The target is the Fe-S metabolism associated domain-containing protein, and the binder is a nanobody. The site poses a problem of mixed chemistry. One face is a helix crowded with acids, with greasy side chains set among them; beside it lies a patch with two basic residues, a leucine pair and serines. A binder has to answer the acids without giving up its grip on the hydrophobic surface. Structures and binding effects alike are computed here, plausible perhaps, but not measured.

The target's sequence: MTYSKELSELIDEFQDIEDKMERLEMVFDLAEEVNLLPIEQWNDNTRVQGCQSEAHVRVEIVDSNVNFYSGADSKLVQGLMGILTMAIHGVDADMVLELTPEFATEMGILNSLSPSRSNGFRNMFDKVMKEIKLQV

The starting nanobody, numbered sequentially along the chain: QVQLVESGGGLVQPGGSLRLSCAASGFTLRDYGNYWVRQAPGKGPEWLSHMYARSDKTKYTDSVKGRFTISRDNAKNTLYLQMNSLKPDDTAVYYCVALELSEDSRLYWGQGTQVTVSS

Predicted starting complex, target first:
């Protein structure tokens, strides 16, 4: 599994954090990395199913690269969307399709969340991968 | 009862300095994520700086890095923003924000203080 330089550096930064709540605090900061999907574009097609928060994603493939847009009604979910943005946005679609959610486990994030939030992240990831597959 | 009260805003010339204060009551600032956020007219909020709970770790957005300094006086339960080399583009209402560290991620906002940078 080959991660982008940006994702690799982020994983290393999270792994240096021993405190579970400090890791979550860093996740909140990553909400600013999101390419926003405006609320007026939220609909049944963009909605992530099985997520505790209202969460919406959209994927476009342009010149073989993934453009990832997202939005949610909670800062925690927006932070998780920011992390996924750093993992896939601007990355070649074929490379993105080889990615698994294990990078979030390597960061210690999934262990820092309740099962409901962890499952929500996995559902979001799966929806994004499905949408990329449909467009390649 | 959780309260955040900002002060120290005002009118300042370009190149000048201001120090904003945020006095917290009803909770201990050190146990929360602490932020400064600004909002200019007709724009969305800009999250400028973060001081981490129970640590001295800080982060800044690129637009203020090197010019603004966040700090916290735990004995006074007060957060500060030192703003140097102010520009007209820094004109905004500045808010102190506290983040409750739970999955509910509740945010507590101050009333805001106006900063105007103009000749």
């Amino acid at each position: 599994m080959t991660y982008s330089k940006e994702l690799s550096e982020l994983i290393d930064e999270f792994q240096d954090i021993e405190d579970k709540m400090e890791r979550l605090e860093m996740v909140f900061d990553l909400a600013e990395e999101v390419n926003l999907l405006p609320i007026e574009q939220w609909n049944d097609n963009t909605r992530v199913q099985g997520c505790q928060s209202e969460a919406h994603v959209r994927v476009e493939i342009v010149d073989s690269n993934v453009n990832f847009y997202s939005g949610a009604d909670s800062k925690l979910v927006q932070g998780l969307m920011g992390i996924l943005t750093m993992a896939i946005h601007g990355v070649d679609a074929d490379m993105v399709l080889e990615l698994t959610p294990e990078f979030a486990t390597e960061m210690g994030i999934l262990n820092s969340l309740s099962p409901s939030r962890s499952n929500g992240f996995r559902n979001m990831f799966d929806k994004v991968m499905k949408e990329i597959k449909l467009q390649v | 009862q959780v309260q955040l009260v900002e002060s120290g805003g005002g009118l300042v010339q370009p190149g000048g300095s201001l120090r904003l204060s945020c006095a917290a009551s009803g909770f201990t600032l050190r146990d929360y994520g602490n932020y400064w956020v600004r909002q200019a007219p007709g724009k969305g909020p800009e999250w400028l700086s973060h001081m981490y709970a129970r640590s001295d770790k800080t982060k800044y957005t690129d637009s203020v890095k090197g010019r603004f300094t966040i700090s916290r006086d735990n004995a006074k339960n007060t957060l500060y923003l030192q703003m140097n080399s102010l520009k007209p583009d820094d004109t905004a209402v500045y808010y102190c924000v506290a983040l409750e560290l739970s999955e509910d991620s509740r945010l507590y906002w101050g009333q805001g203080t106006q900063v105007t940078v103009s000749s």

In the starting model, the binder's second loop faced the acids. His50 and Tyr52 met the target's Glu25 and Asp29, while Lys57 and Lys59 formed salt bridges with Glu22 and Glu13. In the third loop, Leu99 and Leu101 lay against the target's Phe28, and Glu103 paired with Arg117 and hydrogen-bonded to Ser114. This nanobody was the first baseline.

Trial 1 combined Y35R, Y52L and A53V. In the baseline, Tyr35 hydrogen-bonded to the target's Asp29, as did Tyr52, which also lay over Glu22, Glu25 and Met26; Ala53 used its backbone to hydrogen-bond to Glu25. The triple mutant is expected to be a much weaker binder, and the baseline stood. No reliable placement was predicted, so no new contacts can be read. Losing two tyrosines that combine ring and hydroxyl may have hurt, but the mutations cannot be separated.

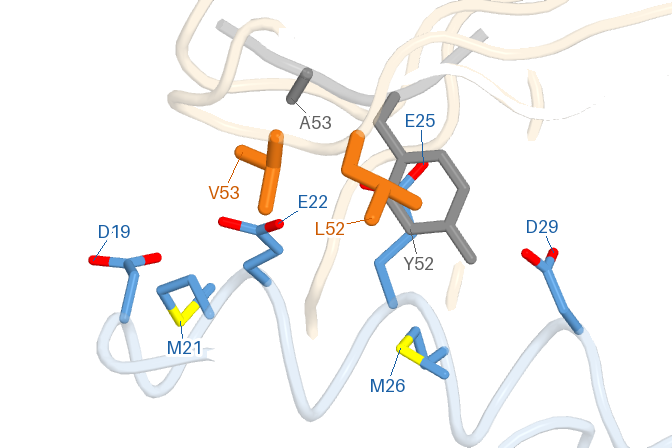
Y52L and A53V near the target's Glu22, Glu25, Met26 and Asp29, with the old side chains in gray, the new ones in orange and the target's residues in blue. Throughout, dashed lines are the polar contacts of just the one model drawn; some don't hold up in repeat predictions, and the text doesn't count them.

Trial 2 brought K57Y, L101F and S102G. Lys57 had its salt bridge with the target's Glu22, Leu101 packed against Glu25 and Phe28, and Ser102 only brushed Met21 and Phe28. Together the changes are computed to be strongly unfavorable, so the baseline was kept. Again the model gave no trustworthy pose. The loss of a positive charge facing an acid is one plausible contributor among three.

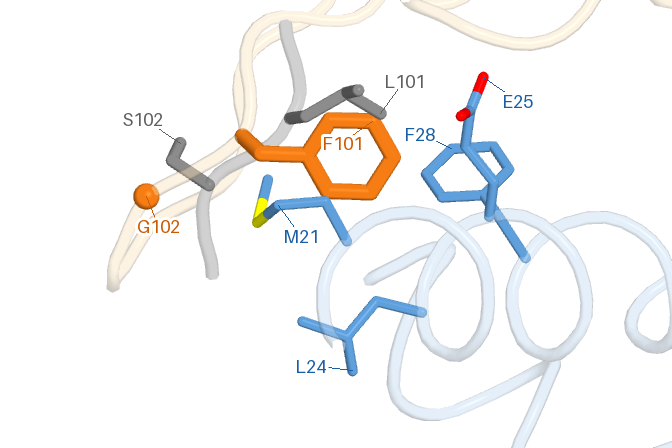
L101F and S102G beside the target's Met21, Leu24, Glu25 and Phe28.

Trial 3 tested L107E, late in the third loop, where Leu107 had no lasting contact with the target. The modelled interface improved plainly, and the L107E design became the baseline. Glu107 came only marginally near the target's Lys75, but the binder's Trp47 and Leu99 now packed on that lysine, and Glu103 on Leu113. Tyr35's hydrogen bond to Asp29 and Lys59's salt bridge with Glu13 were lost. An acid near a lysine is a sensible charge match, and probably part of the gain.

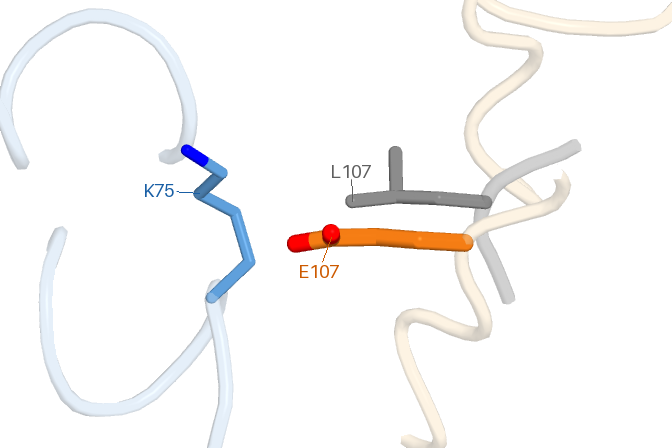
L107E and the target's Lys75.

Trial 4 was Y52R alone. Tyr52 still covered the target's Glu22, Glu25 and Met26 and hydrogen-bonded to Asp29. The mutation is predicted to diminish binding, and the baseline did not change. Arg52 made a salt bridge with Asp29 and packed on Glu25, but the contacts with Glu22 and Met26 disappeared, as did Trp47's packing on Glu32. The new charge pairing apparently did not repay the loss of the aromatic ring's broader contact.

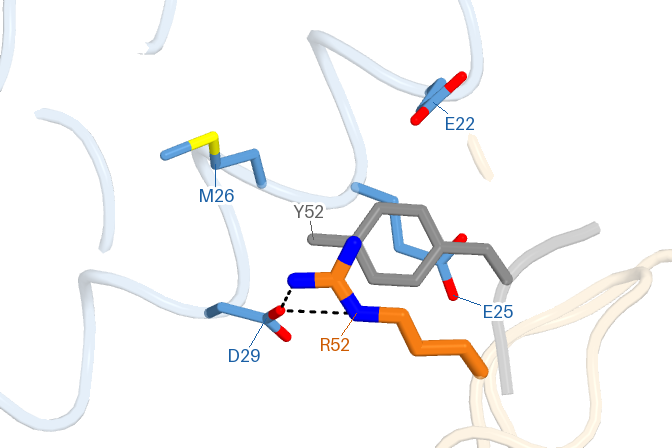
Y52R among the target's Glu22, Glu25, Met26 and Asp29.

Trial 5 was S102T, in the third loop, where Ser102 grazed the target's Leu24 and Phe28. The computed effect was negligible, and the baseline was retained. Thr102 had the same slight contacts. A salt bridge between the binder's Arg54 and the target's Asp19 was lost, without visible cost. One added methyl group seems simply to have been tolerated.

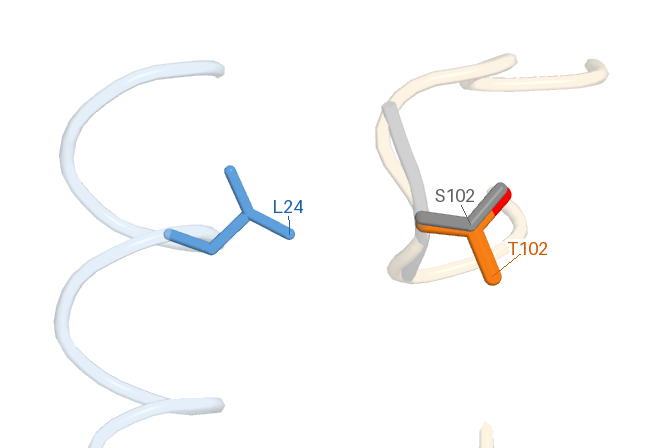
S102T near the target's Leu24.

Trial 6 joined H50R, Y52R and A53Y. His50 hydrogen-bonded to and packed on the target's Glu25 and Asp29, Tyr52 had the contacts described above, and Ala53 held Glu25 through its backbone. The combination is expected to be a weaker binder, so it was not carried forward. Arg50 paired with Asp29, Arg52 with Glu25 and Asp29, and Tyr53 packed on Met21 and Glu22 while keeping the backbone hydrogen bond. Trp47 lost its packing on Glu32 and Lys75. More charge pairing did not rescue the design, in line with Y52R alone, though the shares of the other two mutations are unknown.

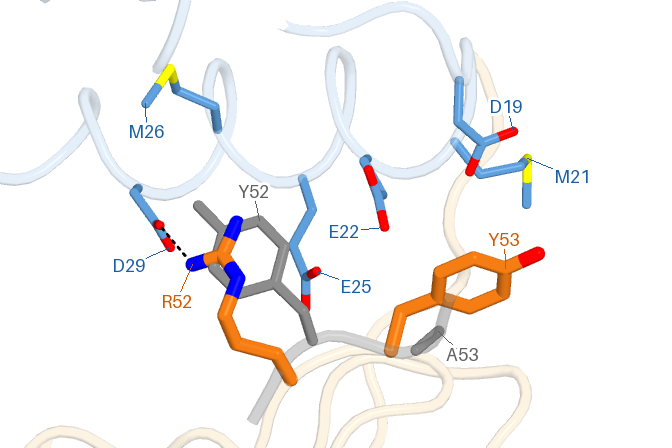
Y52R and A53Y near the target's Met21, Glu22, Glu25, Met26 and Asp29.

Trial 7 examined L99F. Leu99, in the third loop, packed on the target's Phe28 and Lys75. Binding is predicted to drop sharply, and the baseline remained in place. Phe99 kept Lys75 but lost Phe28, and the binder's Ser105 lost its hydrogen bond to the backbone of Leu76. The larger ring probably fits poorly in a space that suited leucine.

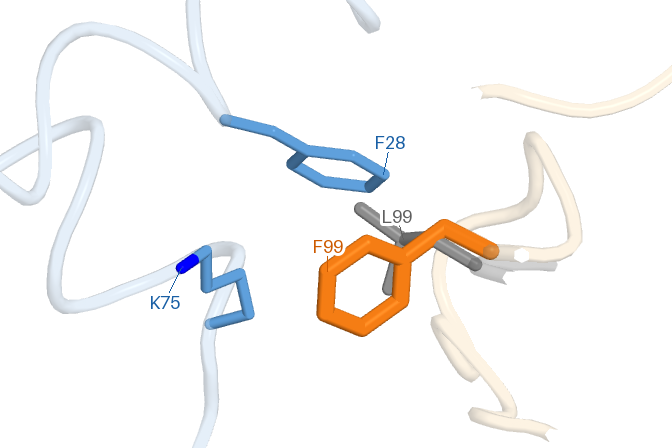
L99F beside the target's Phe28 and Lys75.

Trial 8 changed three neighbors: L99Y, E100I and L101Q. Leu99 touched the target's Phe28 and Lys75, Glu100 barely met Phe28, and Leu101 packed on Met21, Glu25 and Phe28. The modelled interface deteriorated severely, leaving the baseline as it was. No dependable pose emerged. Putting polar glutamine where leucine met a greasy surface is a likely liability, but its share cannot be isolated.

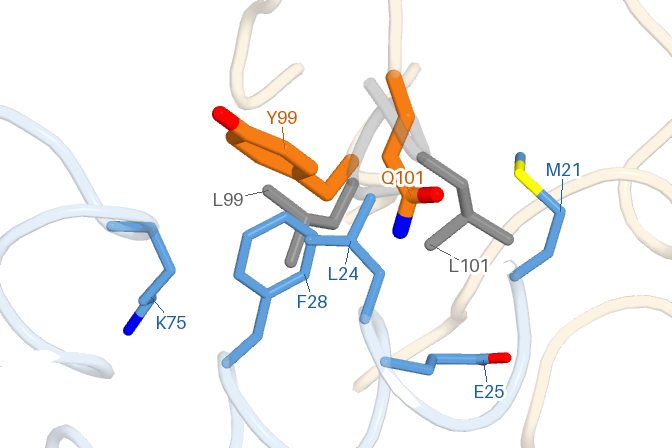
L99Y and L101Q, laid onto the earlier design's pose, near the target's Met21, Leu24, Glu25, Phe28 and Lys75.

Trial 9 was R54G, in the second loop. Arg54 packed on the target's Asp19 and Met21 and formed a salt bridge with Asp19. The mutation is computed to be highly unfavorable, and the baseline held. Gly54 touched nothing. Lys59 gained a salt bridge with Glu32, yet Trp47, His50 and Tyr52 each lost some packing. Since the Asp19 salt bridge had been lost in trial 5 at no clear cost, its absence alone is a doubtful explanation; glycine's added flexibility may have contributed.

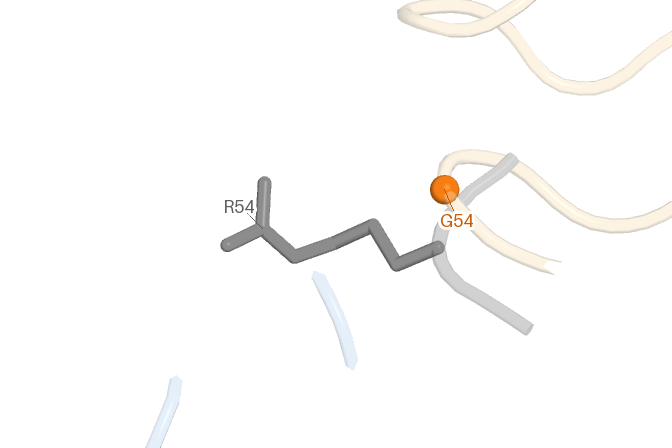
R54G, with the old binder laid onto the new pose and no target residue close enough to be drawn.

Trial 10 combined Y32S, K57S and K59R. Tyr32, in the first loop, barely reached the target's Glu25; Lys57 paired with Glu22, and Lys59 with Asp29. A much weaker binder is expected, so the baseline was unchanged. The variant had no credible pose. K57S removed a charge that faced an acid, whereas K59R preserved one, so the former is the easier suspect, though unproven.

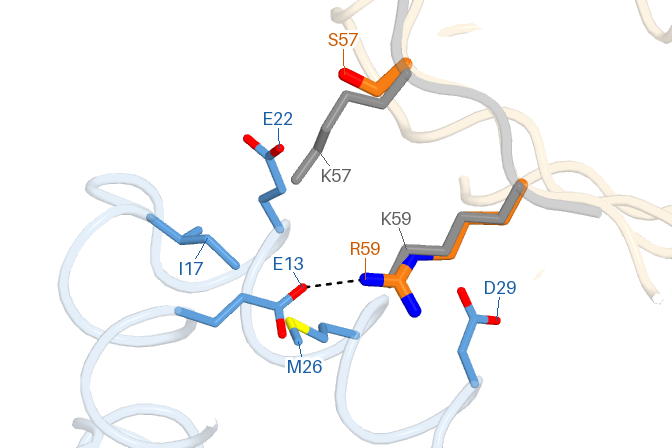
K57S and K59R near the target's Glu13, Ile17, Glu22, Met26 and Asp29.

Trial 11 took Y35R by itself. Tyr35 now made only slight contacts with the target's Glu25, Phe28 and Asp29. Even so, the change is predicted to diminish binding greatly, and the baseline survived. Arg35 formed salt bridges with Asp29 and Glu32 and a hydrogen bond to the backbone of Phe28, but it also sat close to Lys75, a like charge. Tyr52 lost packing on Glu22 and Met26, and Trp47 on Lys75. Repulsion from Lys75 may help explain why the new pairings did not pay.

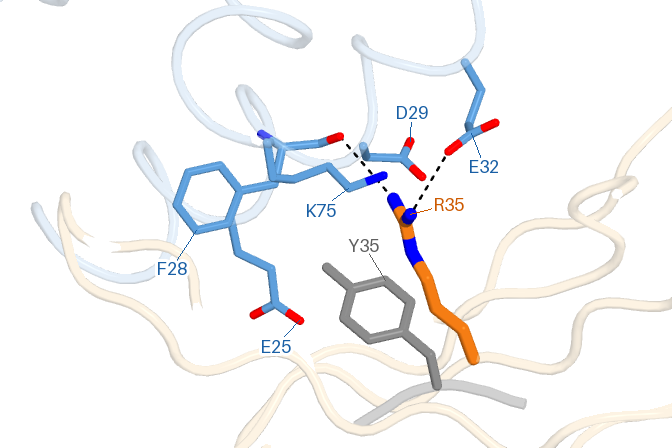
Y35R among the target's Glu25, Phe28, Asp29, Glu32 and Lys75.

Trial 12 put together A53N, S102L and S105Q. Ala53 had its backbone hydrogen bond to the target's Glu25, Ser102 grazed Leu24 and Phe28, and Ser105 packed on Phe28 while hydrogen-bonding to the backbone of Leu76. The trio is computed to be unfavorable, and the baseline went forward unaltered. The binder shifted on the target. Asn53 kept the backbone bond, Leu102 packed on Met21, and Gln105 reached Leu113, Ser114, Arg117 and the backbone of Ser112. Trp47, His50 and Tyr52 lost packing on the acidic helix. The bulkier side chains may have forced the shift, but which one mattered is unclear.

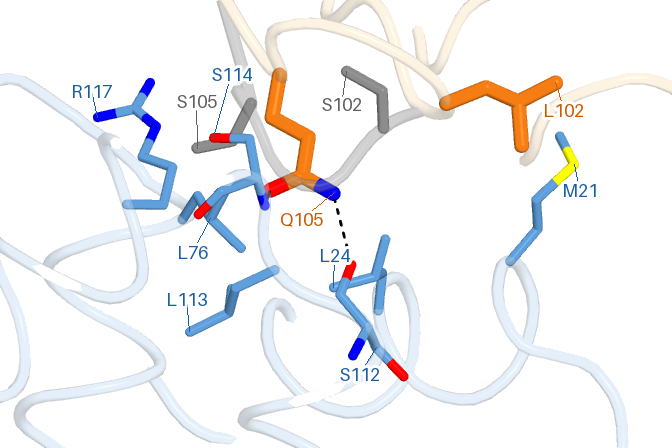
S102L and S105Q, with the old binder laid onto the new pose, near the target's Met21, Leu24, Leu76, Leu113, Ser114 and Arg117.

Trial 13 was L99I. Leu99 packed on the target's Phe28 and Lys75. This mutation is predicted to boost binding, a plain gain, and the design carrying L107E and L99I became the baseline. Ile99 kept both contacts, and the binder's Ser105 added a hydrogen bond to the backbone of Lys75. Isoleucine is as greasy as leucine but differently branched, which may suit this space better.

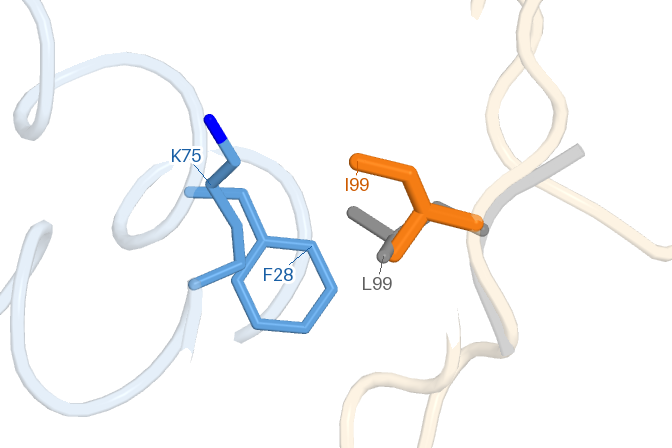
L99I and the target's Phe28 and Lys75.

Trial 14 was S105T. Ser105 packed on the target's Phe28 and Lys75 and hydrogen-bonded to the backbones of Lys75 and Leu76. The modelled interface worsened markedly, and the baseline was not replaced. Thr105 packed on Phe28 and Leu76, but both hydrogen bonds were gone. Threonine also has a hydroxyl, so its extra bulk is the likelier obstacle.

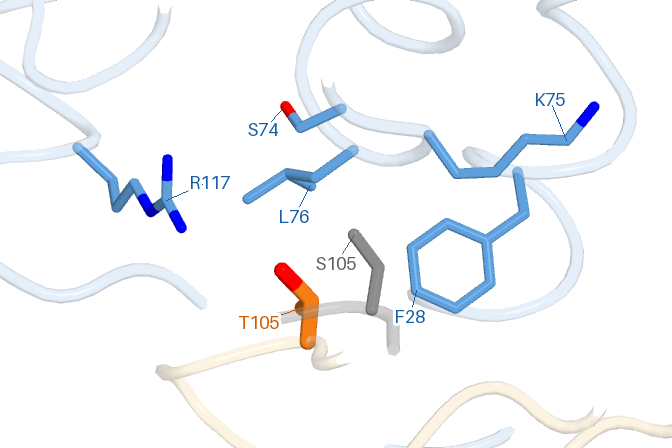
S105T near the target's Phe28, Ser74, Lys75, Leu76 and Arg117.

Trial 15 grouped R54N, L101I and S102T. Arg54 now packed only on the target's Met21, Leu101 on Met21, Glu25 and Phe28, and Ser102 brushed Leu24 and Phe28. The trio is expected to be a stronger binder, by a plain margin, and it became the baseline. Asn54 touched nothing, Thr102 repeated the slight contacts of serine, and Ile101 added packing on Leu24. That extra greasy contact may have helped, but no single mutation can be credited.

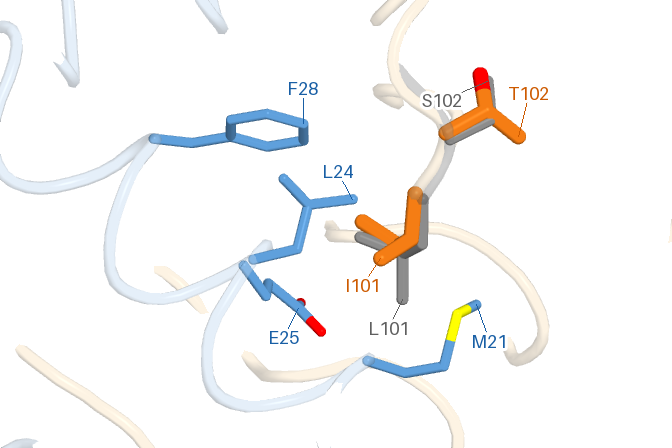
L101I and S102T beside the target's Met21, Leu24, Glu25 and Phe28.

This last baseline was the best design overall, with L107E, L99I, R54N, L101I and S102T, and it is predicted to bind far better than the starting nanobody.

The final sequence: QVQLVESGGGLVQPGGSLRLSCAASGFTLRDYGNYWVRQAPGKGPEWLSHMYANSDKTKYTDSVKGRFTISRDNAKNTLYLQMNSLKPDDTAVYYCVAIEITEDSREYWGQGTQVTVSS

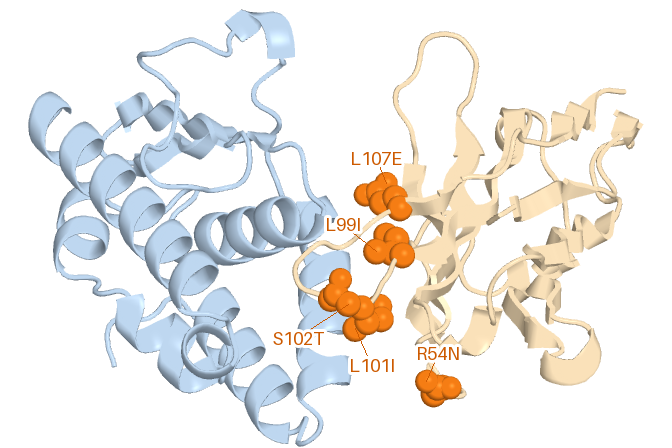
The whole final complex, with the target in pale blue, the binder in pale orange and the side chains that differ from the start as orange spheres.

What the predictions favor is a binder that matches the acids while keeping its aromatic and aliphatic contacts. Tyr52 should stay aromatic, and Tyr35 should not become arginine: each arginine swap failed alone despite new salt bridges. Lys57 and Lys59 suit the target's Glu22, Glu13 and Asp29, though they were changed only in groups. His50 fits between Glu25 and Asp29, with arginine there tested only in company.

In the third loop, position 99 favors isoleucine over leucine and disfavors phenylalanine. Position 101 appears to want an aliphatic side chain against Met21, Leu24 and Phe28, but that rests on grouped mutations. Serine at 105 is worth keeping, since even threonine was costly. Glutamate at 107 suits the neighborhood of Lys75, and Glu103, never varied, is well placed for Ser114 and Arg117. Position 102 accepts serine or threonine. At 54, glycine is best avoided, while asparagine was acceptable within the final trio. Above all, a new salt bridge on this acidic face is a poor bargain if it costs the packing around it.